The target is a single-stranded DNA-binding protein from Microbacterium, a member of the family that coats exposed DNA during replication and repair. The site lies across a pair of strands, the loop joining them and a neighbouring helix.

Target sequence: MSDIITVTGNVAGPPEFKITAGGLAVANFRLGSAQRRLDRSTGTWVDDGTNWYNVSAFRGLAEHIAASVTKGEPLVVTGRLRLRAWESGGKKGVSIDIDADTVGHDLRWGTSTYTKQSTAQGAASASETTPAVAQDAWAAPGAEDAATPTLPSETPF

The binder is a nanobody, numbered sequentially along its chain rather than by an antibody scheme. All structures and binding outcomes here are computed predictions, and none has been measured.

Starting binder: QVQLVESGGGLVQAGGSLRLSCAASGAIFNLRSMTWFRQAPGKEREFVAAVFFYIDFITYLPSVKGRFTISRDNAKNTVYLQMSSLKPEDTAVYYCGGRYSSGYDDDDEKMYWGQGTQVTVSS

Backbone model:
């Protein structure tokens, strides 16, 4: 059973990217999640340190991270949590690792542009002409699905 | 099957330049990516640079960024690696690896490798 965690934070440096000799794309970055707590004596929120996470991502997600994410950007990450004890030079600590399942920009702090990626090929086919504008749920409310009752029957008799 | 053939290697003095080519032939319909790797004696293959055609993205190993440039000639199904400011530690056999689109997210068995071309940088 894996522990699942969702965290938000800022990327500390550009993601490191590589492809292993076996062809596996890997992206790694550190994510800093600033913590705040309510100071009961003043009723205000104060800084309470930063949780640091080592985030790893693989395959297509890794490729998209490397192409989309740079230092400082705010992200939301969901994935599998691992704690890894280490010891070096007489010091001990615990690294907090997340194998990411999903990564996105945290839109509380800005906007982003999405580009859908297709794996089908040969023809750059239907998608090239898809009228996304017409389908972006368009603020046109119109259709509630309930298929405006006007449709079927103007008048049956 | 796809076949990849590297060329352009050779002996060069430190500070010099070389351009490697990776030509793809055979049953290649839509390459998803082309990747340059290198392998020094006694070491594992190391990623050097990649181009991901489906998202128009290029990335490099940090130690070569700024010195190496990857590019493509679609008409010839060829990817190039322009190497400049070469250092002795760049000495290795350079391989290209290719991956084609076959549907979904993919697996490692679809990486196709070339035979390699030797690059030797003398000091």
């Amino acid at each position: 059973m894996s522990d699942i965690i969702t965290v938000t934070g800022n990327v500390a440096g550009p993601p490191e990217f590589k492809i292993t000799a076996g062809g596996l794309a890997v992206a790694n970055f550190r994510l800093g999640s600033a913590q705040r707590r309510l100071d009961r004596s003043t009723g205000t929120w104060v800084d309470d340190g930063t949780n640091w996470y080592n985030v790893s991502a693989f395959r297509g997600l890794a490729e998209h991270i490397a192409a989309s994410v740079t230092k400082g950007e705010p992200l939301v990450v969901t994935g599998r949590l691992r704690l890894r004890a280490w010891e070096s030079g007489g010091k001990k600590g615990v690294s907090i690792d997340i194998d990411a399942d999903t990564v996105g920009h945290d839109l509380r702090w800005g906007t982003s542009t999405y580009t859908k990626q297709s794996t089908a090929q040969g023809a750059a086919s239907a998608s090239e002409t898809t009228p996304a504008v017409a389908q972006d749920a368009w603020a046109a409310p119109g259709a509630e699905d309930a298929a405006t009752p006007t449709l079927p029957s103007e008048t049956p008799f | 099957q796809v076949q990849l053939v590297e060329s352009g290697g050779g002996l060069v003095q430190a500070g010099g330049s070389l351009r490697l080519s990776c030509a793809a032939s055979g049953a290649i319909f839509n390459l998803r990516s082309m990747t340059w790797f290198r392998q020094a004696p006694g070491k594992e293959r190391e990623f050097v640079a990649a181009v991901f055609f489906y998202i128009d993205f290029i990335t490099y190993l940090p130690s070569v960024k700024g010195r190496f440039t990857i590019s493509r000639d679609n008409a010839k199904n060829t990817v190039y690696l322009q190497m400049s400011s070469l250092k002795p530690e760049d000495t290795a056999v350079y391989y290209c690896g290719g991956r084609y689109s076959s549907g979904y997210d993919d697996d490692d068995e679809k990486m196709y490798w070339g035979q390699g071309t030797q690059v030797t940088v003398s000091s």

At the start, binder framework residues F37, F47 and W113 cover the target's K18 to A21 stretch, and R99 in CDR3 hydrogen-bonds to the backbone of target G23. CDR2 lies against target F17 and the helix carrying E63, H64, A66 and A67. Target E63 forms a salt bridge with binder R32 and a hydrogen bond with binder Y54.

The F57L substitution is predicted to reduce affinity sharply. In the starting design, this CDR2 phenylalanine rests on A66 and A67 of the target helix. With leucine, the variant has no reliable placement on the target, so its contacts cannot be read. The broad ring may be needed to cover the two small alanines in this setting. The edit is dropped.

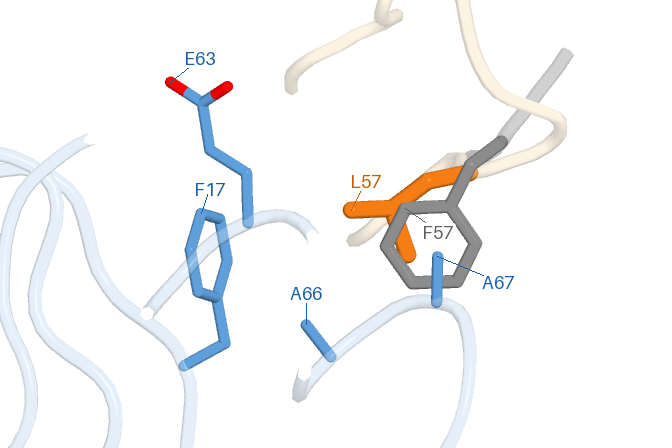
Binder edit F57L near target F17, E63, A66 and A67, with the old side chain in gray, the new one in orange and target residues in blue. The close-ups each come from a single predicted structure, whose polar contacts are dashed; the text goes by what most predictions agree on, which may be fewer bonds.

A quick pass on I55V suggests that it badly hurts predicted binding. I55, also in CDR2, touches target H64 and Q117. Valine is one carbon shorter and might not reach them as well, but this variant's docking is too uncertain to tell. I55 stays.

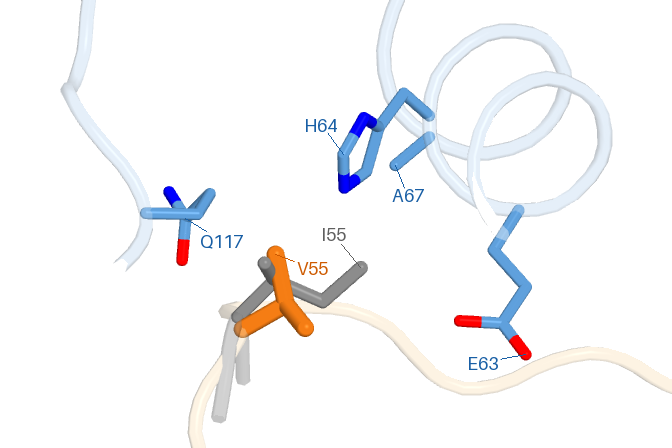
I55V near target E63, H64, A67 and Q117, with the variant laid onto the earlier design's pose.

Relative to the best design so far, T59A seems to favor complex formation in the model. This CDR2 position touches target F17 both before and after the edit, while the binder settles a little differently. A plain methyl group probably suits the aromatic ring better than a larger side chain with a hydroxyl to satisfy. T59A is carried forward.

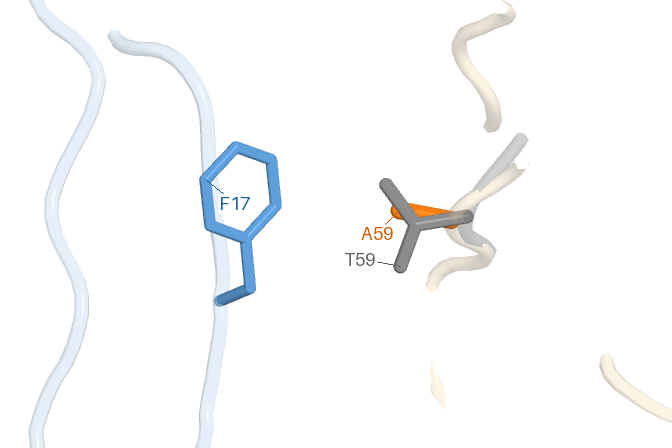
T59A beside target F17.

For L31G, predicted binding moves in neither direction. Neither leucine nor glycine at this CDR1 position keeps a lasting contact with the target. The binder repositions, and its D107 gains a salt bridge with target R59, but that brings no net benefit. The edit is not kept.

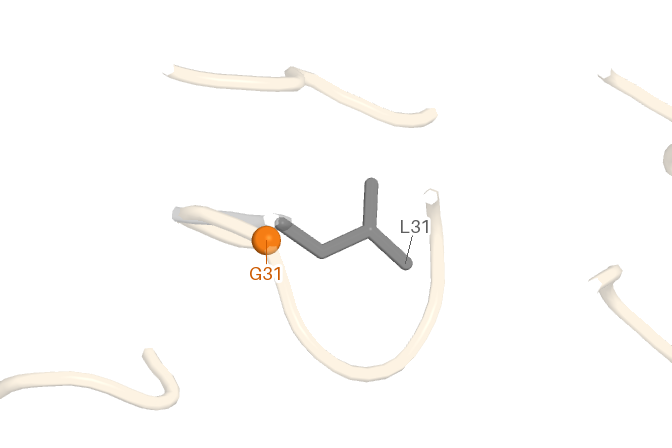
L31G, with no target residue close enough to be drawn.

With F29Y/Y104F/E109V, the binder is predicted to hold the target more tightly. Position 29 in CDR1 stays clear of the target with either ring. In CDR3, Y104 has no stable contact, whereas F104 lies against target G60, H64 and Q117 and forms a backbone-to-backbone hydrogen bond with G60. Binder E109 only grazes target G22, G23 and R59, while V109 sits against G23. As the binding geometry changes, binder R99 gains contact with target I19, and binder D107 pairs with target R59.

Removing a hydroxyl and a charge may let CDR3 lie closer to the surface, particularly at the glycines, whose backbone is exposed. No variant separates the three edits, so the credit belongs to the set. All three are carried forward.

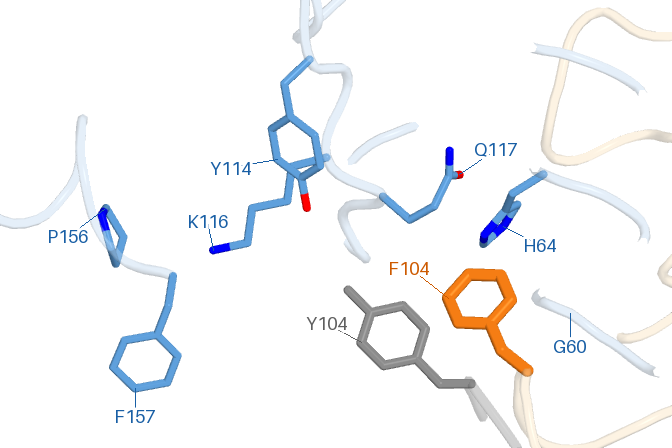
Y104F with target residues including G60, H64, Y114, K116 and Q117.

Checked computationally, F52N looks like a major downgrade. F52 in CDR2 contacts target F17 and E63, whereas asparagine only brushes E63. The binder moves, and its Y54 loses contact with E63 and H64, including a hydrogen bond to H64. A polar amide is probably a poor partner for the F17 ring, and the disturbance appears to spread along CDR2. The edit is dropped.

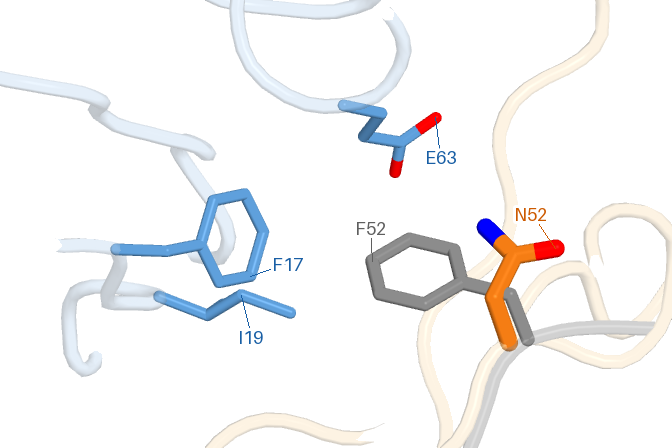
F52N near target F17, I19 and E63.

The F52V substitution is predicted to enhance affinity. Valine retains the contacts with target F17 and E63, with some adjustment in how the binder sits. Read alongside asparagine, this suggests that the position needs nonpolar surface but not an aromatic ring. A compact side chain may fit more easily, though the contacts alone do not explain the gain. F52V joins the best design so far.

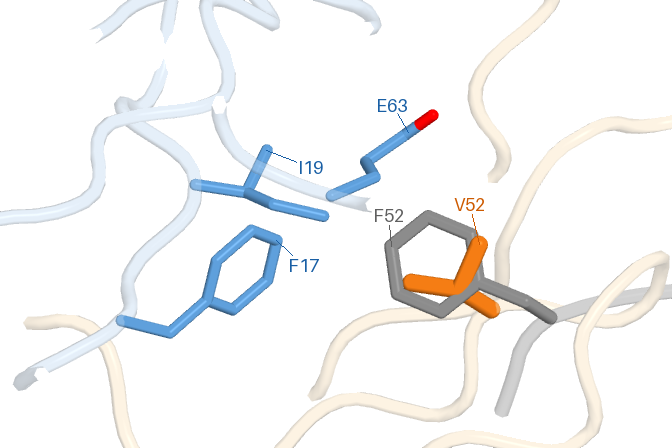
F52V near target F17, I19 and E63.

On a quick pass, N30G seems to hurt predicted binding. N30 in CDR1 rests against target Q121, which glycine scarcely reaches. The binder's placement changes and three other contacts disappear: binder Y54 against target E63, binder R99 against target I19, and binder F104 against target Q117. Asparagine may help position the binder, and glycine may also make the loop more flexible. N30 stays.

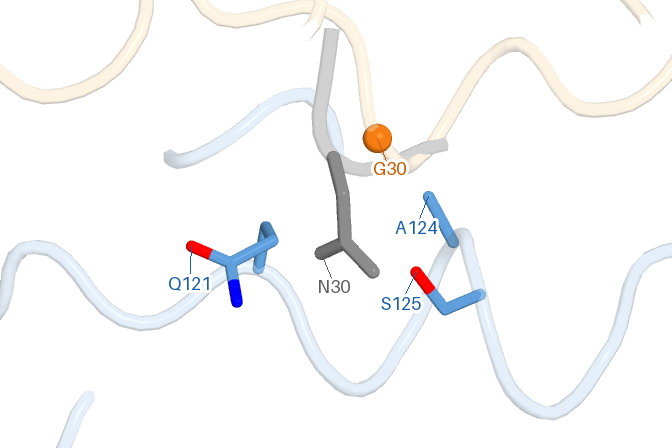
N30G near target Q121, A124 and S125, with the old binder laid onto the new pose.

Compared with the best design so far, V52P is predicted to strongly disfavor complex formation. Proline keeps neither of valine's contacts with target F17 and E63. In the altered complex, binder I55 reaches target A67 and binder M111 reaches target G22. However, binder Y54 loses its hydrogen bond and packing with target H64, and binder F104 loses its backbone bond to target G60. Proline is small and nonpolar too, but it restricts the backbone and lacks an amide hydrogen, so it may distort CDR2. V52 stays.

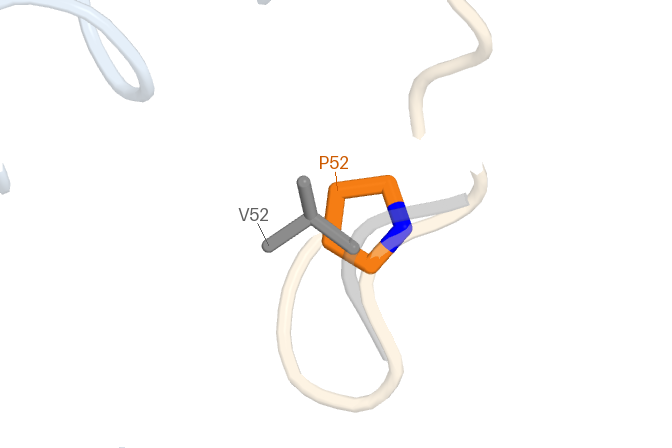
V52P, with the old binder laid onto the new pose and no target residue close enough to be drawn.

For R99H/F104L/D105S, the direction of predicted binding is downward. All three edits are in CDR3. R99 touches target I19 and G23 and forms a salt bridge with E63, while the shorter, mostly uncharged histidine makes only a hydrogen bond to the G23 backbone. F104 spans target G60, H64 and Q117 to T119, but leucine holds none of these. D105's faint contact with target R59 vanishes with serine, and binder V109 leaves target G23 as the complex rearranges. Losing the salt bridge and the ring's broad footprint could each matter, but their effects cannot be separated. None of the edits is kept.

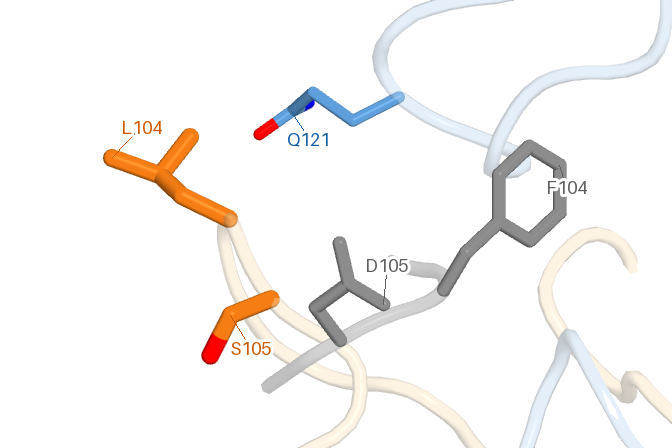
F104L and D105S with target Q121, with the old binder laid onto the new pose.

With R32T, the binder is expected to hold the target more loosely. R32 in CDR1 forms a salt bridge with target E63, and the short, neutral threonine makes no persistent contact. The binder shifts enough for its M111 to touch target G22, which apparently does not make up for the lost charge pair. R32 stays.

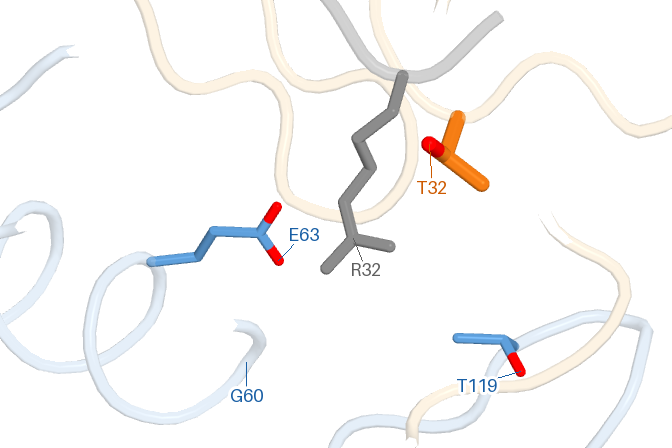
R32T near target G60, E63 and T119.

Checked in the model, N30Y looks like a large step down. Tyrosine loses asparagine's contact with target Q121 and finds no replacement. Instead the binder reorients, and its neighbouring Y29 meets Q121. Since glycine also fares worse, position 30 seems to suit a modest polar side chain better than a bulky ring or no side chain at all. The edit is dropped.

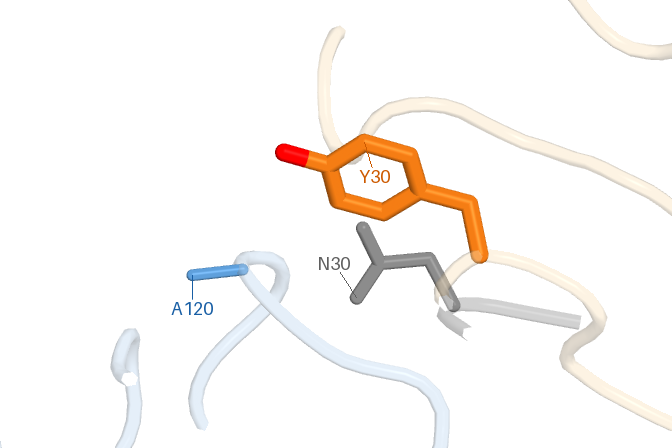
N30Y near target A120, with the old binder laid onto the new pose.

The F57L substitution, now made on the best design so far, is predicted to be about neutral for affinity. F57 here contacts target F17, A66 and A67, and leucine keeps all three while adding E63. The same edit is very damaging in the starting design, so the need for a ring depends on the rest of the binder. The edits adopted in between may support the complex well enough to tolerate a smaller hydrophobic group. With no gain, F57 stays.

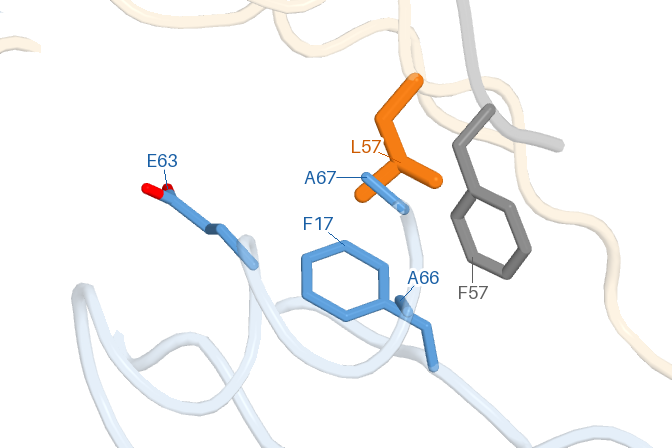
F57L near target F17, E63, A66 and A67.

A quick pass on T35L/I55N/R99T points to a severe loss of predicted binding. Beforehand, T35 in CDR1 skims target I19, I55 lies against target E63 and Q117, and R99 contacts target I19 and G23 while pairing with E63. The variant yields no trustworthy arrangement on the target. It adds bulk at one position, makes another polar and removes a charge at the third, and any of these could contribute. The set is dropped.

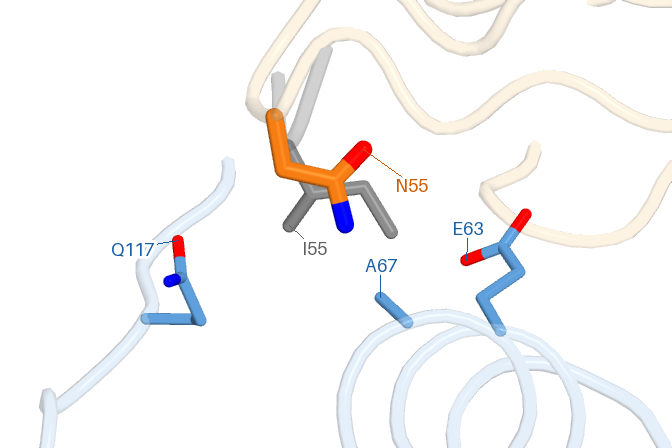
I55N near target E63, A67 and Q117, with the variant laid onto the earlier design's pose.

Relative to the best design so far, A59S seems to disfavor the modelled complex. Serine keeps alanine's contact with target F17 and adds a hydrogen bond to that residue's backbone. The bond may not repay the cost of taking a hydroxyl out of water, which also fits alanine's advantage over threonine here. A59 stays.

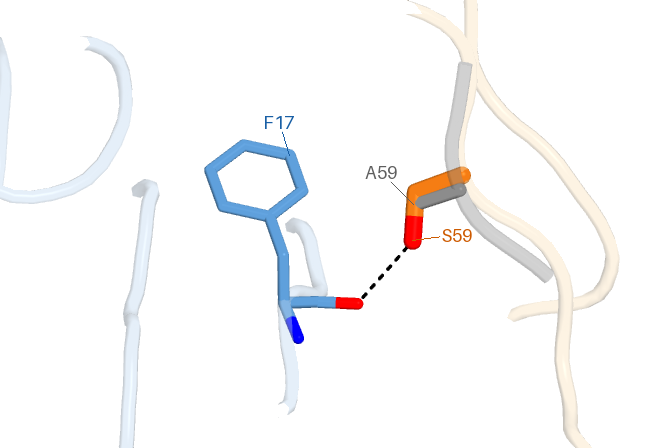
A59S beside target F17.

The best design overall carries F29Y/F52V/T59A/Y104F/E109V. It is predicted to bind far better than the starting nanobody, and its interface is modelled with confidence.

Final binder: QVQLVESGGGLVQAGGSLRLSCAASGAIYNLRSMTWFRQAPGKEREFVAAVVFYIDFIAYLPSVKGRFTISRDNAKNTVYLQMSSLKPEDTAVYYCGGRYSSGFDDDDVKMYWGQGTQVTVSS

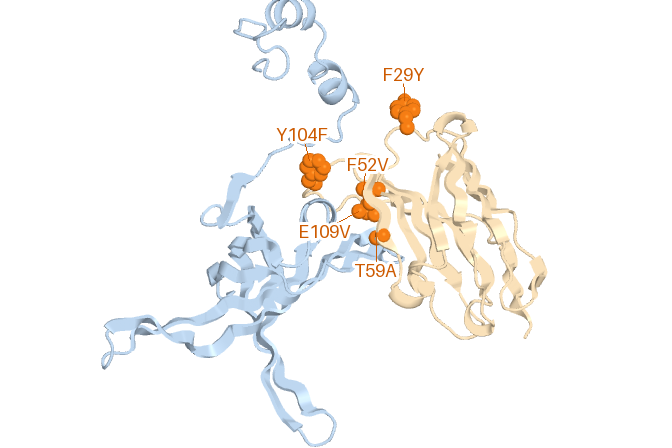
The whole final complex, with the target in pale blue, the binder in pale orange and side chains that differ from the start as orange spheres.

The predictions favor a binder that covers the target's F17 to A21 stretch with nonpolar side chains and meets target E63 with positive charge. Binder F37, F47 and W113 provide aromatic cover for K18 to A21, although no variant tests them. Around target F17, the preferred binder residues are compact and nonpolar: valine at 52 and alanine at 59. Position 57 takes phenylalanine, with leucine tolerated only in the improved design. Binder R32 and R99 both pair with target E63, with the direct evidence coming from R32. Binder Y54 hydrogen-bonds to target E63 and H64, and I55 packs alongside it.

In CDR3, the favored arrangement puts binder F104 across target G60, H64 and Q117 to T119, binder V109 against target G23, and binder D107 opposite target R59. The support for these comes from grouped edits and modelled contacts. In CDR1, asparagine is the preferred residue tried at 30, next to target Q121.

The predictions argue against asparagine or proline at binder position 52, a hydroxyl at 59, glycine or tyrosine at 30, and removing the charge at 32. They also discourage shortening I55, though valine is tried only in the starting design. An extra hydrogen bond or salt bridge does not by itself improve predicted binding to this target.